User: A glutamate on one helix of the target, a bacterial VOC domain-containing protein, meets an arginine, a lysine and a tyrosine of this minibinder.

Target: MSVDAIKVGMIIVMEPDLEKSVKFFKDLGFPLKFHLEEKWAEFAIGDVKMGLCPTSSEVIEHHTGVILEVPDVRKTFEEFKAHGVEFVKEPFEAVHGIMCSFKDPGGNIFDLYQPTPEKVQEMIKKMQEQEAAGKPIDLQDFEPSSSDTDSEA

Starting binder: GELSEEDKIVRMLKYEFIVKILFFRQMYRHYHHHHHHHYHEALLKVIRFLAKEQLEKARKMGLEGAKEYREFLEYVDDLIRRLQ

Predicted complex (target, then binder):
């Protein structure tokens, strides 16, 4: 089917201050591939292009839904924090990995994500051990540790 | 106690179900903080869908007669009851 040939070619992020955001991503080490001052910028994220597009609209702080996969979230967090990056959520344990969320100058929120498939296997082993001990599986016992940034009971 | 091979398979299907629910809960809460009064309804719908999916896999494998199949059904019913 033709859908099988579809690829994500580009994501576009709207920026109220393009030049400030270009500097932000450039200073973090994102590869800048094309920059037309105050008009457009294009970064590479692996095989996907990330376009920065100026907007006159005020960008309200929001999740872009973009998840940037990295080998070591805690290391990247420390590096980005040392560059003055504002984090909406510090590194926390997710079911399948470690995650945190940072904000660019326009209020666009990105997630950093480190897959940890070994944690899923450890969770399954714990479930097996609990059932072997006659204890029913309670979902609360298997939720990743809550963080102060997401600690609703 | 030692589980039959059929019961081991059904237990693994249950654990996959549980992992998927935990993932859904965490990601849903991550993106829909504070003003999400529809969360419980969405969670219940996902639980019913995922349970149906995993139980169908067990039925296609001919595991409907396994003891752990009944245990899985009861687990799902109890989970839904406690979350309503």
């Amino acid at each position: 089917m033709s859908v099988d040939a579809i690829k994500v070619g580009m994501i576009i992020v709207m920026e109220p201050d393009l030049e400030k955001s270009v500097k932000f991503f450039k200073d973090l080490g994102f590869p800048l591939k094309f920059h037309l001052e105050e008009k457009w910028a294009e970064f590479a994220i692996g095989d996907v292009k990330m376009g920065l597009c100026p907007t006159s609209s005020e960008v309200i702080e929001h999740h872009t839904g973009v998840i940037l996969e990295v080998p070591d979230v805690r290391k990247t967090f420390e590096e980005f924090k040392a560059h003055g990056v504002e984090f909406v959520k510090e590194p926390f344990e997710a079911v399948h990995g470690i995650m945190c969320s940072f904000k660019d100058p326009g209020g666009n929120i990105f997630d950093l994500y480190q897959p940890t498939p070994e944690k899923v296997q450890e969770m399954i082993k714990k479930m097996q051990e609990q059932e072997a001990a006659g204890k029913p599986i309670d979902l609360q016992d298997f939720e990743p540790s809550s963080s102060d940034t997401d600690s609703e009971a | 106690g030692e589980l039959s091979e059929e019961d081991k398979i059904v237990r693994m299907l249950k654990y996959e179900f549980i992992v998927k629910i935990l993932f859904f809960r965490q990601m849903y809460r991550h993106y829909h903080h504070h003003h999400h009064h529809h969360y419980h309804e969405a969670l219940l719908k996902v639980i019913r869908f995922l349970a149906k999916e995993q139980l169908e896999k067990a039925r296609k494998m001919g595991l409907e007669g396994a003891k752990e199949y009944r245990e899985f059904l009861e687990y799902v019913d109890d989970l839904i009851r406690r979350l309503q």

How does the rest fit?

Advisor: All structures and outcomes here are computed, not measured. The binder's first helix runs from that glutamate, Glu131, past hydrophobic target residues to Asp111 on a strand. Its third helix touches the target's Ile137 and Leu139.

User: Round one mutates the binder with Y15W and L22F. What happens?

Advisor: The result is a predicted loss. Trp15 keeps the tyrosine's contacts, including the hydrogen bond to target Glu131. Phe22 trades target Glu143 for Met123, while binder Gln26 loses its hydrogen bond to the target's Glu93 backbone. The larger rings may shift the helix. The starting design remains the current lead.

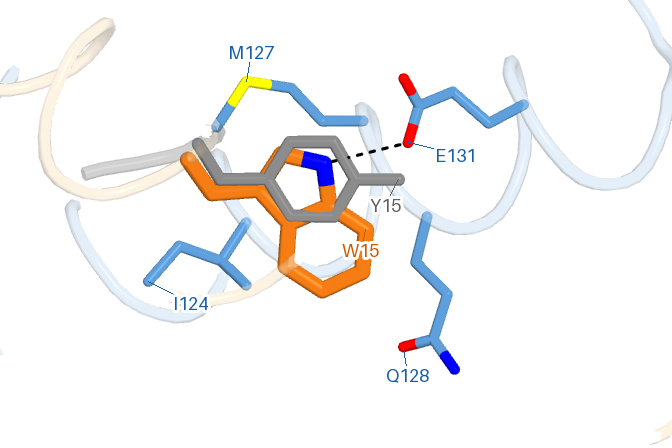
Y15W beside Ile124, Met127, Gln128 and Glu131, with the old side chain gray, the new orange and target residues blue. Dashes in these pictures mark polar contacts in a single prediction; only those that persist from model to model count as bonds in the text.

User: What about I18F, Q26H and Y31I?

Advisor: They bring a predicted loss, with no reliable placement of the binder. Originally, Ile18 lies against target Met127, Ile137 and Leu139, Gln26 hydrogen-bonds to the target backbone at Glu93 and Val95, and Tyr31 to target Asp111. Isoleucine cannot make that last bond, but the blame cannot be apportioned.

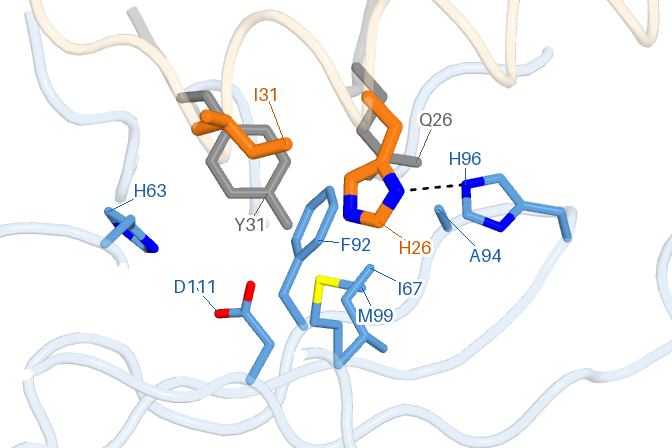
Q26H and Y31I near target His63, Ala94 and Asp111.

User: And M12F, Y15W and L22Y?

Advisor: Again a predicted loss, and the binding arrangement is uncertain. The original residues cover target Ile124, Met127 and Leu139, among others. Enlarging them all may crowd that surface.

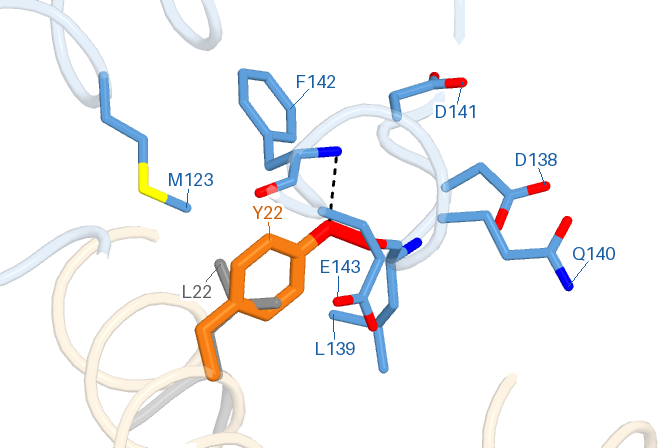
L22Y near target Met123, Leu139, Phe142 and Glu143.

User: How do L22I, F23M and M27L fare?

Advisor: The prediction is essentially unchanged, so they are not kept. Ile22 adds target Val95, Met23 lets go of it, and Leu27 touches target His96 instead of Met99. These hydrophobic exchanges may roughly cancel.

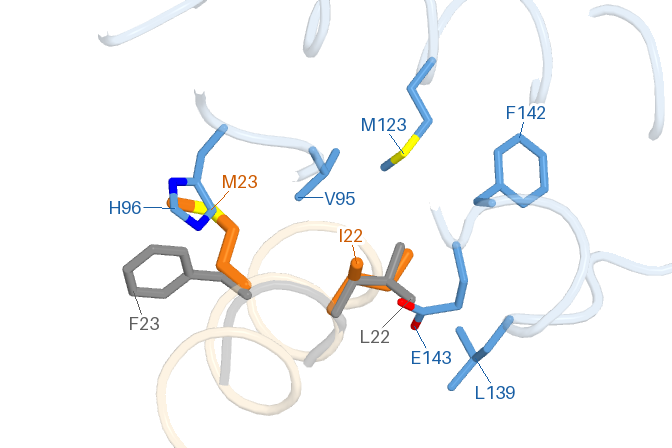
L22I and F23M near target Val95, His96 and Leu139.

User: What do I21A and Y31V do?

Advisor: The pair gives a predicted loss. Ile21 only grazes target Leu139, whereas Tyr31 rests on target His63 and bonds to Asp111. Neither replacement holds a contact, and the missing tyrosine seems the likelier cause.

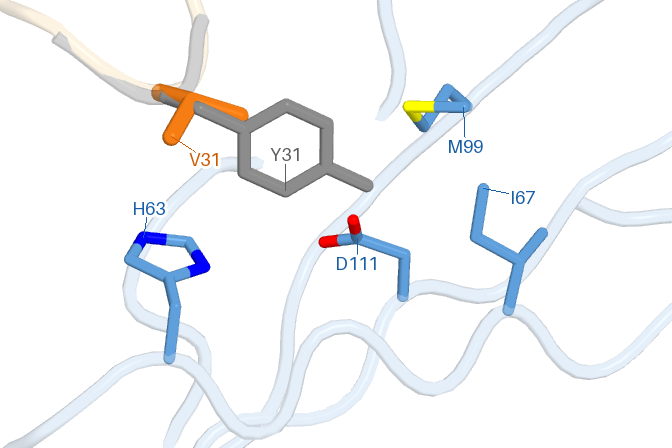
Y31V near target His63 and Asp111.

User: Suppose we take I18R, L22F and L79E.

Advisor: The predicted loss is large, and no dependable complex emerges. Binder Ile18, Leu22 and Leu79 all touch target Leu139 in the current lead. Putting charges against that hydrophobic patch is plausibly costly.

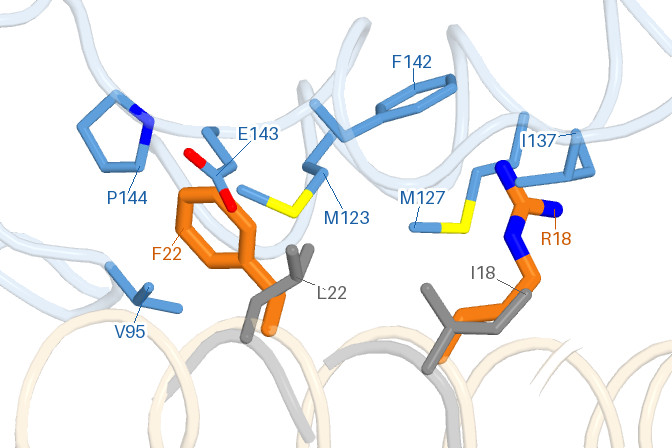
L22F and I18R, overlaid on the earlier design's pose, near target Met127, Ile137 and Phe142.

User: What comes of E16Y, V19I and H34P?

Advisor: A predicted gain makes this the current lead. Tyr16 reaches target Ile124, where the glutamate had no stable contact. Ile19 also meets Ile124, leaving the valine's partners, His96 and Val120. Pro34, in a loop, stays clear of the target. Better coverage of Ile124 may explain the gain.

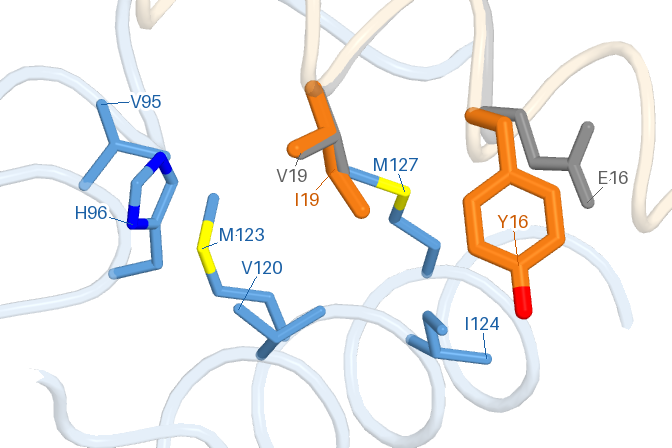
V19I and E16Y near target His96, Val120 and Ile124.

User: How about adding I21Y and F23W?

Advisor: Both are carried forward on a predicted gain. Tyr21 settles against target Leu139, which isoleucine only brushed. Trp23 keeps target His96 and adds Val95 and Tyr113, suggesting room for a broad ring, although binder Tyr16 slips from Ile124.

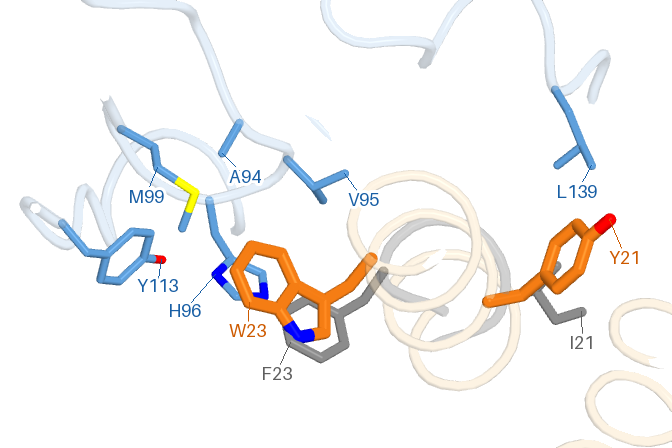
F23W and I21Y near target Val95, His96, Tyr113 and Leu139.

User: What follows from Y16D, L22V and E68H?

Advisor: Together they yield a predicted loss. Asp16 gives up a faint touch on target Ile124, and Val22 exchanges target Val95 and Phe142 for Met123. His68 removes a negative charge near target Glu131, but poorer packing may outweigh that relief.

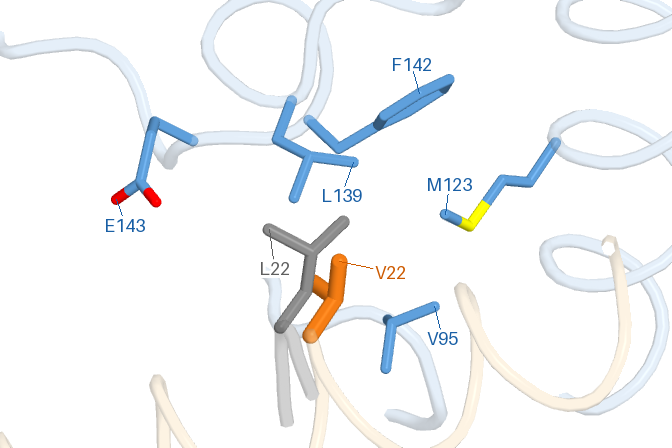
L22V near target Val95, Met123 and Phe142.

User: And K14Y, L22I and E68Q?

Advisor: These produce a large predicted loss. Tyr14 abandons the lysine's salt bridge with target Glu131 and leans on Ile137, while binder Tyr75 loses its packing and backbone hydrogen bond there. Ile22 drops target Phe142, and Gln68 removes the repulsive charge. Since L22I appeared in a neutral round, K14Y is the stronger suspect, though unproven.

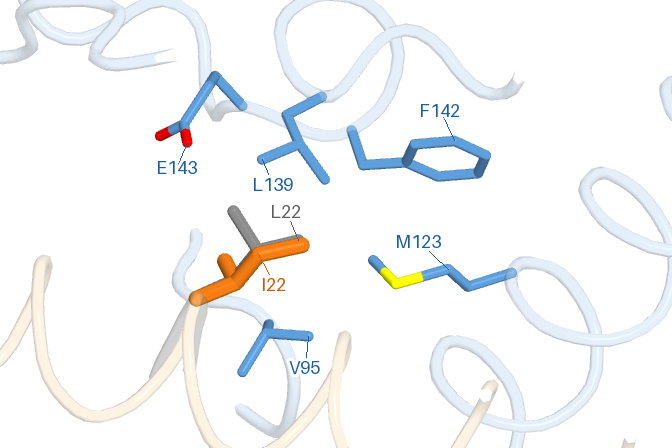
L22I near target Val95 and Phe142.

User: Where do I18V, K20D and V46A leave things?

Advisor: With a predicted gain and a new current lead. Val18 retains target Met127, Ile137 and Leu139, and positions 20 and 46 have no lasting target contact either way. Binder Tyr16 regains Ile124 and Ile19 reaches Met127, so perhaps the smaller valine lets the helix sit closer.

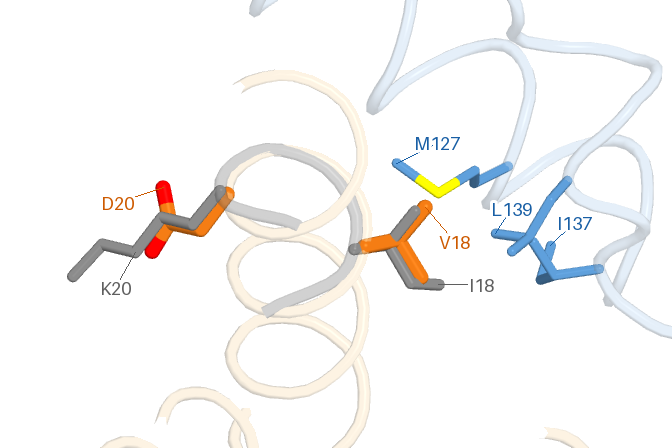
I18V and K20D, with target Met127, Ile137 and Leu139.

User: What is the effect of R11M and R25M?

Advisor: A loss is predicted. The arginines form salt bridges with target Glu131 and Glu143, respectively. The methionines touch those glutamates but cannot pair with their charges, which probably accounts for it.

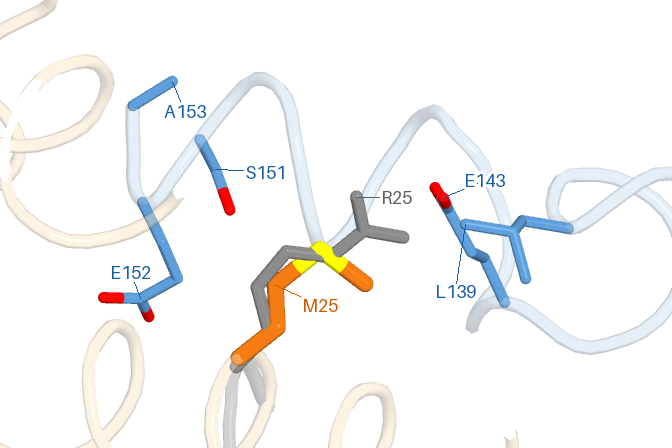
R25M near target Leu139 and Glu143.

User: What about S4T, H33G and H36D, in the binder's loops?

Advisor: They give a predicted gain and join the current lead. None of these positions engages the target steadily before or after, so the contacts offer no explanation.

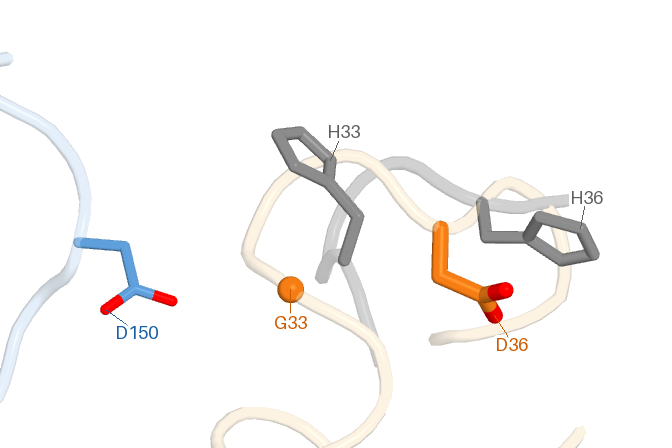
H33G and H36D, with target Asp150.

User: Do Y21V, Y39F and Q54A change anything?

Advisor: The prediction stays level, and they are set aside. Val21 only skims target Leu139, and binder Trp23 loses Val95. Positions 39 and 54, on the second helix, hold no target contact.

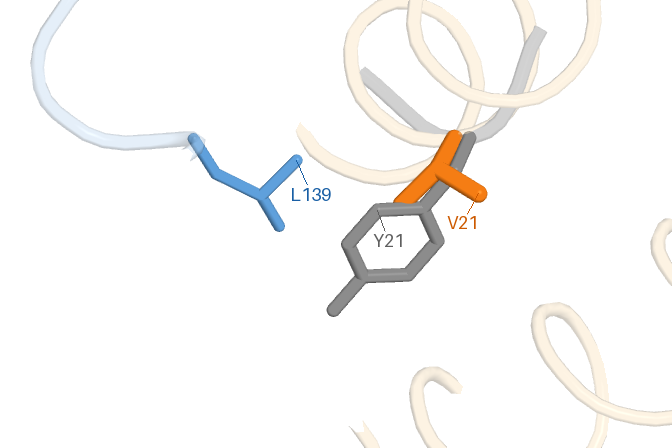
Y21V beside target Leu139.

User: And Y21V and Y39F with E71K?

Advisor: Neither gain nor loss is predicted, so the current lead stands. Position 71 makes no stable contact with either charge, and position 21 again loosens from target Leu139. Tyr21 looks dispensable, hinting that Trp23 mattered more in their shared gain.

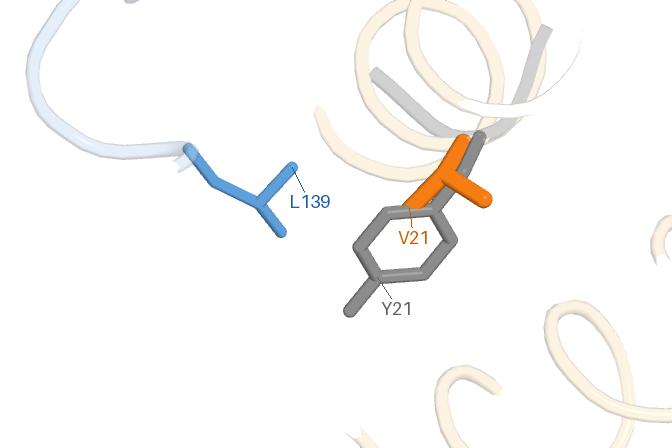
Y21V next to target Leu139.

User: What of H37P, Y39F and E71K?

Advisor: The outcome is predicted to be about even, and they are not adopted. Neither the old nor the new side chains hold onto the target.

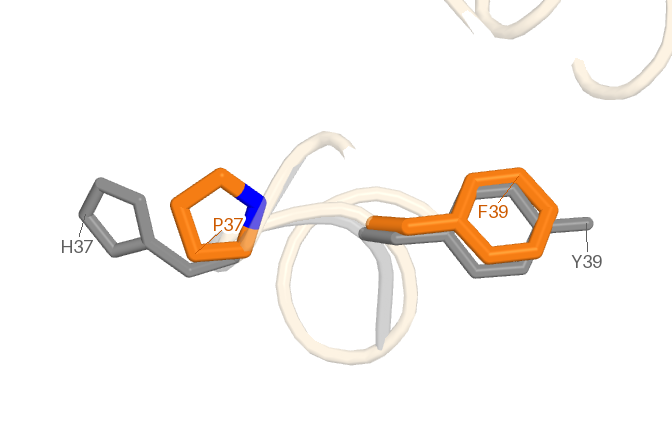
Y39F and H37P, with no target residue close enough to draw.

User: Which design is best overall?

Advisor: The one from round thirteen, a large predicted gain over the start, with a confidently modelled interface. It carries S4T, E16Y, I18V, V19I, K20D, I21Y, F23W, H33G, H34P, H36D and V46A.

Final binder: GELTEEDKIVRMLKYYFVIDYLWFRQMYRHYHGPHDHHYHEALLKAIRFLAKEQLEKARKMGLEGAKEYREFLEYVDDLIRRLQ

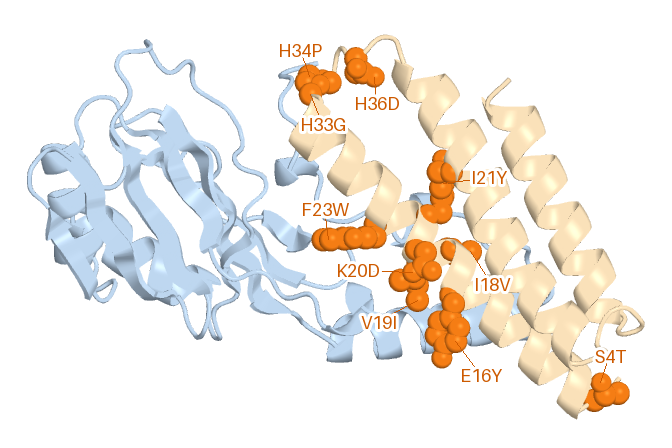
The final complex, with the target pale blue, the binder pale orange and side chains that differ from the start as orange spheres.

User: So what does this target want from a binder?

Advisor: The predictions favor a hydrophobic helix face with polar anchors, though mutations always came in groups, so individual roles are inferred. Binder Met12, Tyr15, Val18, Ile19 and Leu22 cover the target's patch around Ile124, Met127, Leu139 and Phe142, with moderate aliphatic side chains favored at 18, 19 and 22. Position 23 suits a large aromatic against target Val95, His96 and Tyr113, while binder Tyr75 and Leu79 cover Ile137 and Leu139.

Positive side chains are favored at 11 and 14, facing target Glu131, and at 25, facing Glu143. Binder Gln26 hydrogen-bonds to the target backbone, and His30 and Tyr31 to target Asp111.

The predictions disfavor combinations that remove those salt bridges, replace Tyr31 with an aliphatic residue, put an aromatic at 18 or 22, or place charges against the target's Leu139 patch.